# Side-chain substitutions in a minibinder against MJ1183

The target was the uncharacterized protein MJ1183 from *Methanocaldococcus jannaschii*.

Target sequence: MGDIMTLKLLKEENGLSPMLREFRTLVRDSNIEKVAFVGSVGVCQPFAELFGYAIRDKECYFIPDGDLNKVKKLVIKDIGMQMEDFENLNKVDAIVLFGGLAMPKYGVEVDKIKELINKLSPKKVIGVCFMSIFQKAGWDKEIDFDYLMDGFIKVSIYCKD

Starting binder sequence: DNFDFNLTQEDLDGVQVDENSLLYQGYQKALKAAGNDPNPRQALEALYRLYAAMRKQFVGLPGLTEKDKKRLDKYLDRLFGRMFNYFKVQLSQ

This is the structural model for those sequences.
């Protein structure tokens, strides 16, 4: 247990493309080589494939529902990102948590993710979510995120002259 | 970098919509879950445009056989169809 650091706004962008670009830059600039994506198997797998493709030069894994018995390795075999069963993942440089973990119907208890973080001993914990699901579920107060990417929807308001 | 997610507006505007595709139908289901809220609707529309632009960019790569194009099409449909399902689920919470 320890104090959770306060998050500060670093940058604002609009849309998924800039989010992927900034994610790739963060991984490259942080000297991260081994990455575990963690997400709900029902809803997060395509984001793991897309984000994994963005950093496809790195060693990438997907851990559905935080279950270390079900780890998949992300590989490029044909067209696109594929997943293969993998055993005995025990340490990574970064964990990337997708917001589906915090969804009431598809998520998991935050304590399971805390245990996973302790077991994998990452240098960086990165959150990737949309519409503030981690903050709405209180995970920003439970997980010591080094970075939290929250996809906001830009609003433009125009008025009559 | 050869995989650029920051597509230009020209790339996005050049995409044709196939209203009969199962992916487009999935997009419509996610729009229904968004209701009249313009914020998630704009995000879903941007996601659909991203799909279409990526499809055009990847299908236009040199050296693809007809089999490769079909496999790429199937992959992108599954990838983005699952992303639309993600937003349908989140918007239904």
């Amino acid at each position: 247990m320890g104090d959770i650091m306060t998050l500060k706004l670093l940058k604002e962008e609009n849309g998924l493309s800039p989010m992927l670009r900034e994610f790739r830059t963060l991984v490259r600039d942080s000297n991260i080589e081994k990455v575990a994506f963690v997400g709900s198997v029902g809803v997060c797998q395509p984001f793991a494939e897309l984000f994994g493709y963005a950093i496809r030069d790195k060693e990438c894994y997907f851990i559905p529902d935080g279950d270390l018995n079900k780890v998949k390795k992300l590989v490029i075999k044909d067209i696109g990102m594929q997943m293969e069963d993998f055993e005995n993942l025990n340490k990574v440089d970064a964990i990337v948590l997708f917001g589906g973990l915090a969804m009431p119907k598809y998520g998991v208890e935050v304590d399971k993710i805390k245990e996973l973080i302790n077991k994998l001993s990452p240098k960086k914990v990165i959150g990737v979510c949309f519409m503030s699901i981690f903050q709405k579920a209180g995970w920003d107060k439970e997980i010591d995120f080094d970075y939290l990417m929250d996809g906001f929807i830009k609003v433009s308001i125009y008025c009559k002259d | 970098d050869n995989f650029d997610f920051n597509l230009t507006q020209e790339d996005l505007d050049g995409v044709q919509v196939d209203e009969n595709s199962l992916l487009y139908q999935g997009y419509q289901k996610a729009l229904k879950a968004a209701g009249n809220d313009p914020n998630p609707r704009q995000a879903l529309e941007a996601l659909y445009r991203l799909y279409a632009a990526m499809r055009k960019q990847f299908v236009g790569l040199p050296g693809l056989t007809e089999k490769d194009k079909k496999r790429l099409d199937k992959y992108l449909d599954r990838l983005f169809g699952r992303m639309f399902n993600y937003f349908k689920v989140q918007l239904s919470q």

All structures and binding effects here were computed, and would need experiments to confirm them.

## F5V/N39I/N85L

The first variant shrank the binder's loop residue F5 and made N39 in helix 3 and N85 in helix 4 hydrophobic. Their original contacts were unknown, because the starting design could not be placed reliably on the target. The variant scored just as poorly as the start. It had no settled position either, and was set aside.

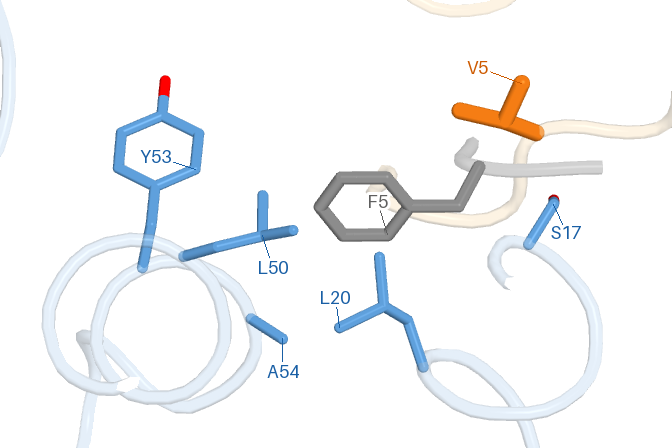
F5V near target S17, L20, L50, Y53 and A54, with the old side chain gray, the new one orange and the target's residues blue. Throughout, dashed lines are the polar contacts of just the one model drawn; a bond that most other predictions lack is treated as absent in the text.

## N39I

Here binder N39, with no assignable partner, became isoleucine on its own. The modelled interaction stayed equally weak. Swapping this amide for a branched hydrocarbon left the placement unresolved, and the starting design was retained.

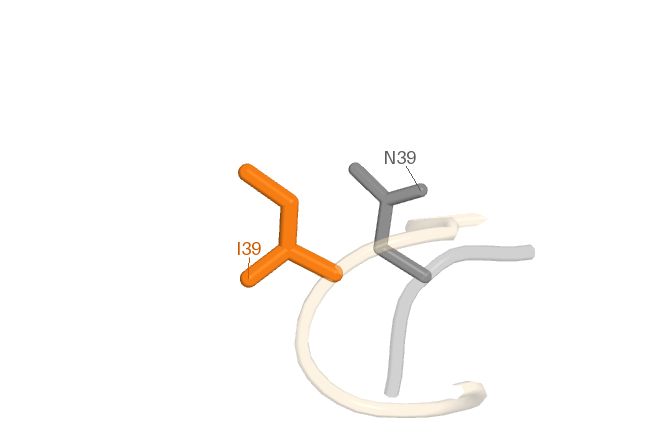
N39I, with the old binder laid onto the new pose and no target residue near enough to draw.

## M83W

In the binder's helix 4, flexible M83, whose contacts were also unknown, gave way to a bulky tryptophan. The substitution was expected neither to help nor to hurt, and was dropped. With neither design reliably placed, the tie said little about what this position preferred.

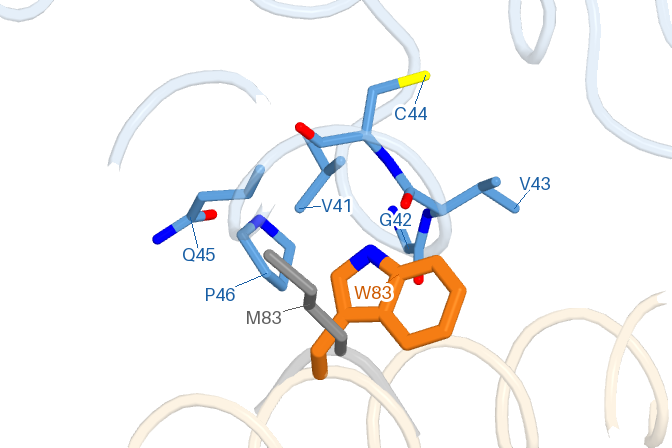
M83W beside target V41 through P46, with the old binder laid onto the new pose.

## D1S

The binder's first residue, a loop aspartate with no established contacts, became serine. This variant scored above the start and became the best design so far. The binder now had a defined position, although S1 made no consistent contact with the target. Removing a negative charge may have mattered, but the contacts did not explain the gain.

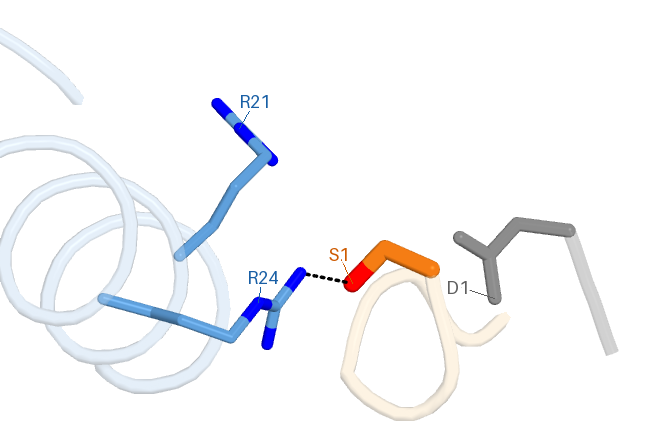
D1S near target R21 and R24, with the old binder superposed on the new pose.

## F87I

Binder F87, in helix 4, lay against target F130 and M131 and was replaced by isoleucine. The modelled interaction got much weaker, and the binder lost its defined position. Both side chains are hydrophobic, so this patch probably needed the reach and broad face of the aromatic ring.

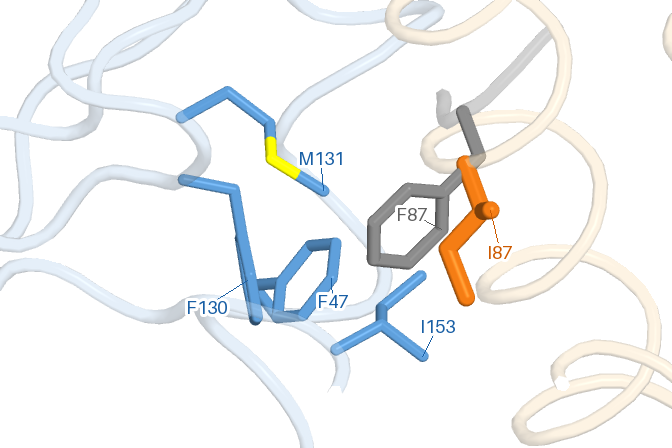
F87I among target F47, F130, M131 and I153.

## N39Q/P40K/A43L

These substitutions all fell in the binder's helix 3, where N39 had no regular partner, P40 grazed target M131 and A43 grazed target I153. The variant scored about level with the best design so far and was not kept.

The binder shifted: Q39 met target V155 and I157, L43 rested against I153, and K40 made no lasting contact. Its N-terminal loop gained contacts with target R24 and R56, while binder M54, Y75 and M83 lost interactions with target L50, E49 and P46, respectively. The gains and losses may have cancelled.

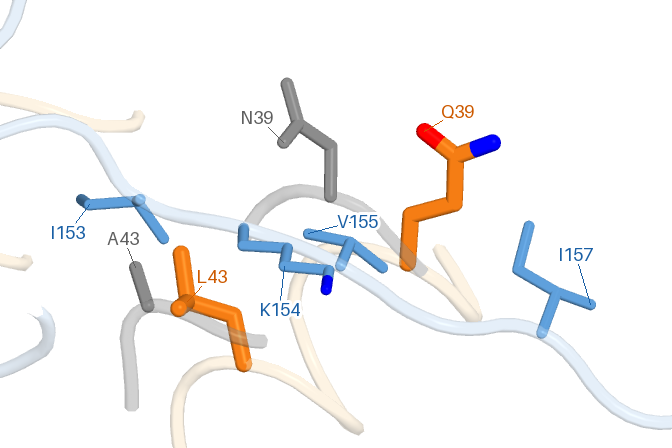
A43L and N39Q with target I153, K154, V155 and I157, the old binder overlaid on the new pose.

## D4Y/F5L/M83W

In the binder's loop, D4 had no steady partner and F5 brushed target S17, while M83 in helix 4 sat against target P46, F47 and L50. Replacing all three was expected to hurt badly, and no dependable placement remained. Tryptophan might have crowded the methionine's site, but its effect could not be separated from the loop changes.

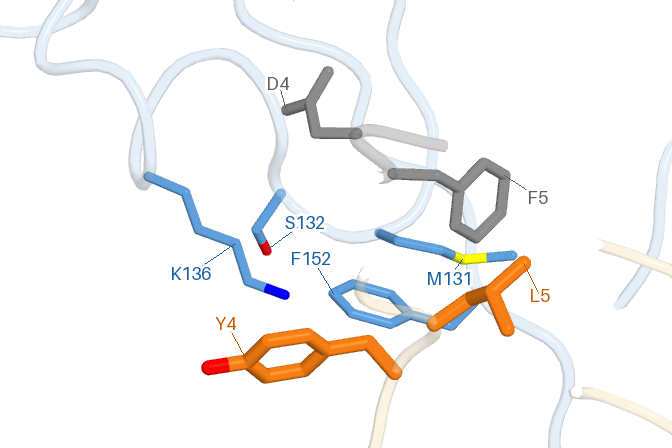
D4Y and F5L with target M131, S132, K136 and F152, the old binder overlaid on the new pose.

## F3Y/A43F/K69R

This variant added a hydroxyl to binder F3, which contacted target L20, Y53 and A54. It also enlarged A43, at the edge of target I153, and exchanged K69, a helix 4 residue without a regular partner, for arginine. It scored below the best design so far. Its position was too uncertain for contacts to be read, and no single substitution could be blamed.

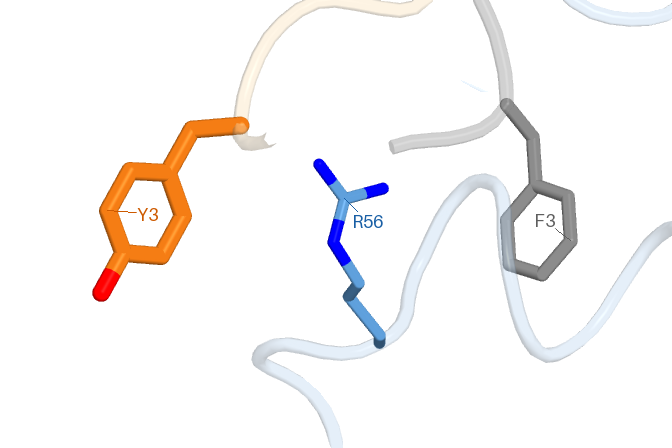
F3Y near target R56, with the old binder superposed on the new pose.

## R82K

Binder R82, in helix 4, leaned on target P46 and formed a salt bridge with target E49. With lysine in its place, the modelled interaction got far weaker and the binder had no clear position. Positive charge alone was evidently insufficient; arginine's length and flat guanidinium group probably suited this surface better.

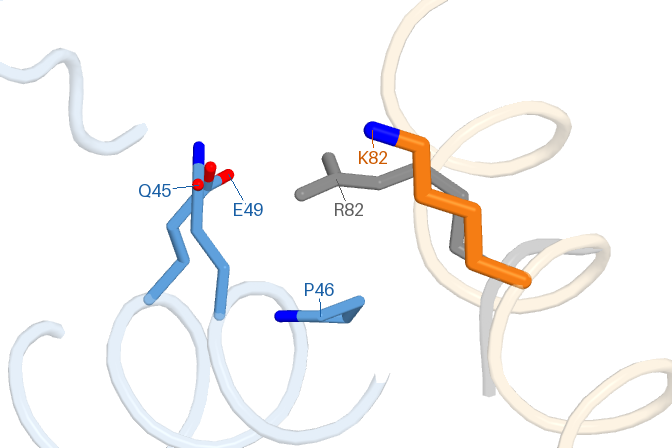
R82K beside target Q45, P46 and E49.

## A46F/R82I/Q90L

Binder A46, in helix 3, touched target I153, and R82 engaged target P46 and E49. Q90, in helix 4, lay against target M103 and M131 and hydrogen-bonded to the backbone of F130. With all three substituted, the variant scored far below the best design so far and could not be placed reliably. Isoleucine and leucine side chains cannot make those polar interactions, and phenylalanine may have been too large, so any of the three could have contributed.

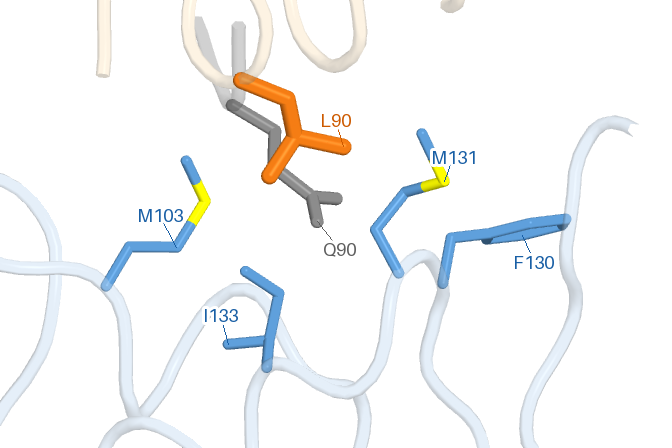
Q90L among target M103, F130, M131 and I133.

## F3Y/A43L/L50E

Before these substitutions, binder F3 contacted target L20, Y53 and A54, A43 just reached target I153, and the binder's own L50, in helix 3, rested on target L16. The modelled interaction got much stronger, and all three joined D1S in the best design so far.

Binder E50 lay against target G15 and L16 and hydrogen-bonded to the backbone of L16 and S17. L43 met target M131 and F152, whereas Y3 only skimmed R24, Y53 and R56. Elsewhere, binder F5 gained a backbone hydrogen bond to target R21, L7 reached S17 and Y51 reached L16, although M54 left target L50.

A glutamate can accept hydrogen bonds from exposed backbone NH groups while its methylenes keep nonpolar contact, which plausibly anchored helix 3. F3Y and A43L had each appeared in combinations that brought no gain, but L50E was never tested alone, so the credit belonged to the set.

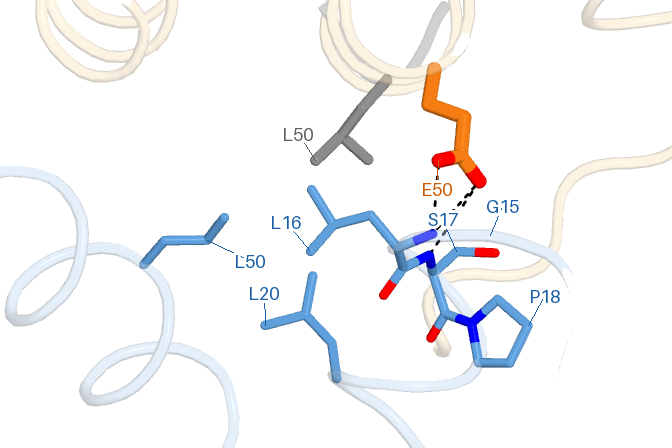
Binder L50E with target G15, L16, S17, P18, L20 and L50.

## D68Q

Binder D68, in helix 4, touched target I79 and was changed to the longer, neutral glutamine. This was expected to hurt greatly, and the binder no longer settled in one reliable position. Aspartate's charge or compact shape may have supported the local structure, but contact with I79 alone did not explain so large a loss.

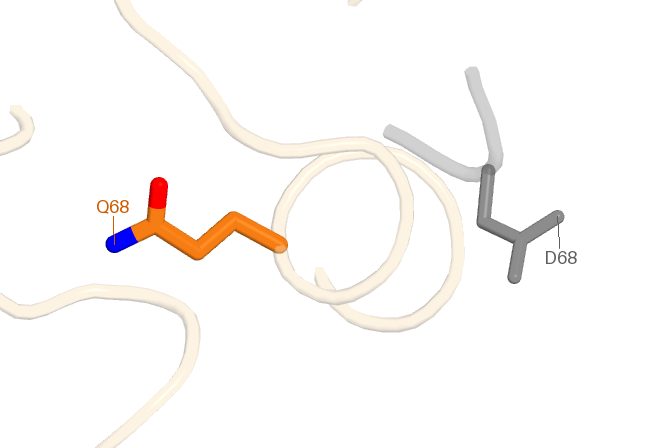
D68Q, with the old binder laid onto the new pose and no target residue within drawing distance.

## N39Q/P40R/M83I

Binder N39 had no consistent partner, P40 brushed target M131, and M83 covered target P46, F47 and L50. The triple variant scored below the best design so far.

I83 kept the same neighbours, Q39 met target F152, and R40 found no steady contact. Binder N2 gained a hydrogen bond to target R24 and L43 reached L16, but F5 traded target S17, L50 and Y53 for R21. That loss of aromatic packing may have outweighed the gains, though the substitution responsible was unclear.

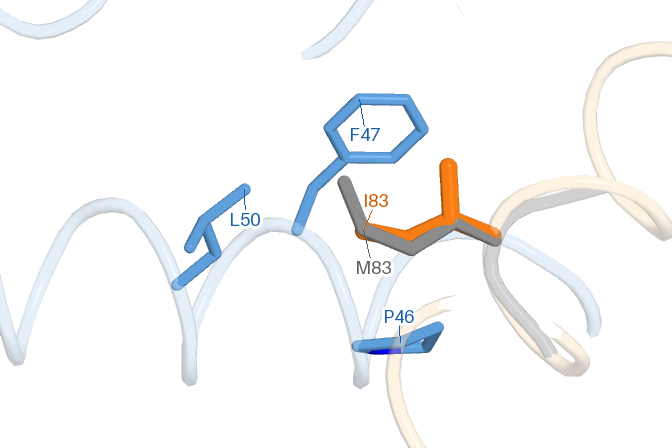
M83I against target P46, F47 and L50.

## Y51L

Binder Y51, in helix 3, lay against target L16 and became leucine. The variant scored slightly above the best design so far and was kept. L51 still contacted L16, suggesting that a smaller aliphatic side chain sufficed. Binder N2 gained a hydrogen bond to target R56, and Y3 settled against target Y53 with a backbone hydrogen bond. Binder R82 lost its salt bridge to target E49, so that bridge was apparently dispensable here.

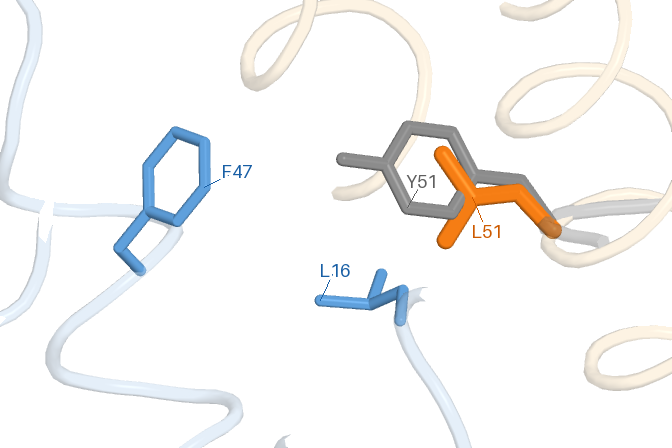
Y51L beside target L16 and F47.

## What the predictions favored

The best design overall carried D1S/F3Y/A43L/L50E/Y51L. It scored far above the start and had a confidently predicted interface.

Final binder sequence: SNYDFNLTQEDLDGVQVDENSLLYQGYQKALKAAGNDPNPRQLLEALYRELAAMRKQFVGLPGLTEKDKKRLDKYLDRLFGRMFNYFKVQLSQ

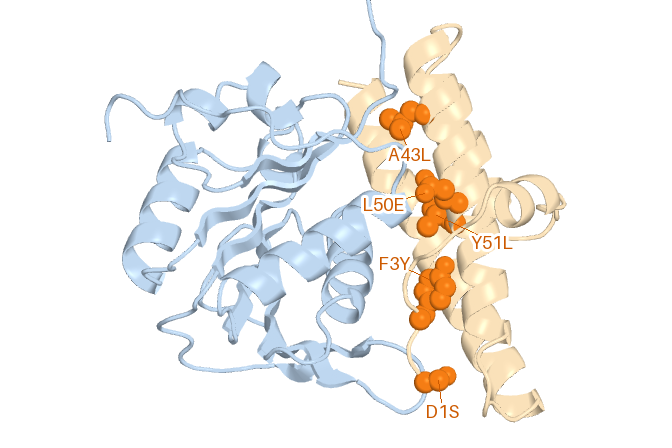
The whole final complex, with the target pale blue, the binder pale orange and side chains that differ from the start as orange spheres.

Along helix 4, the predictions favored a broad hydrophobic face. Binder L79, F80, M83, Y86 and F87 covered the target surface around P46, F47, L50, F130 and M131, with the clearest evidence supporting an aromatic ring at 87. Polar interactions flanked this face: binder R71 paired with target D78, Y75 hydrogen-bonded to E49 and the M81 backbone, and Q90 to the F130 backbone.

In helix 3, the favored combination put leucine at 43 against target M131, F152 and I153, and glutamate at 50 against the backbone of target L16 and S17. Leucine was slightly preferred to tyrosine at 51. In the binder's loop, aromatic Y3 and F5 both met target Y53, with F5 also covering L20, L50 and A54.

The predictions most clearly disfavored F87I, R82K and D68Q, each a seemingly mild substitution that alone carried a large penalty. Replacing binder M83 or Q90, or putting phenylalanine at 43 or 46, scored lower only in combinations, making these less certain changes to avoid.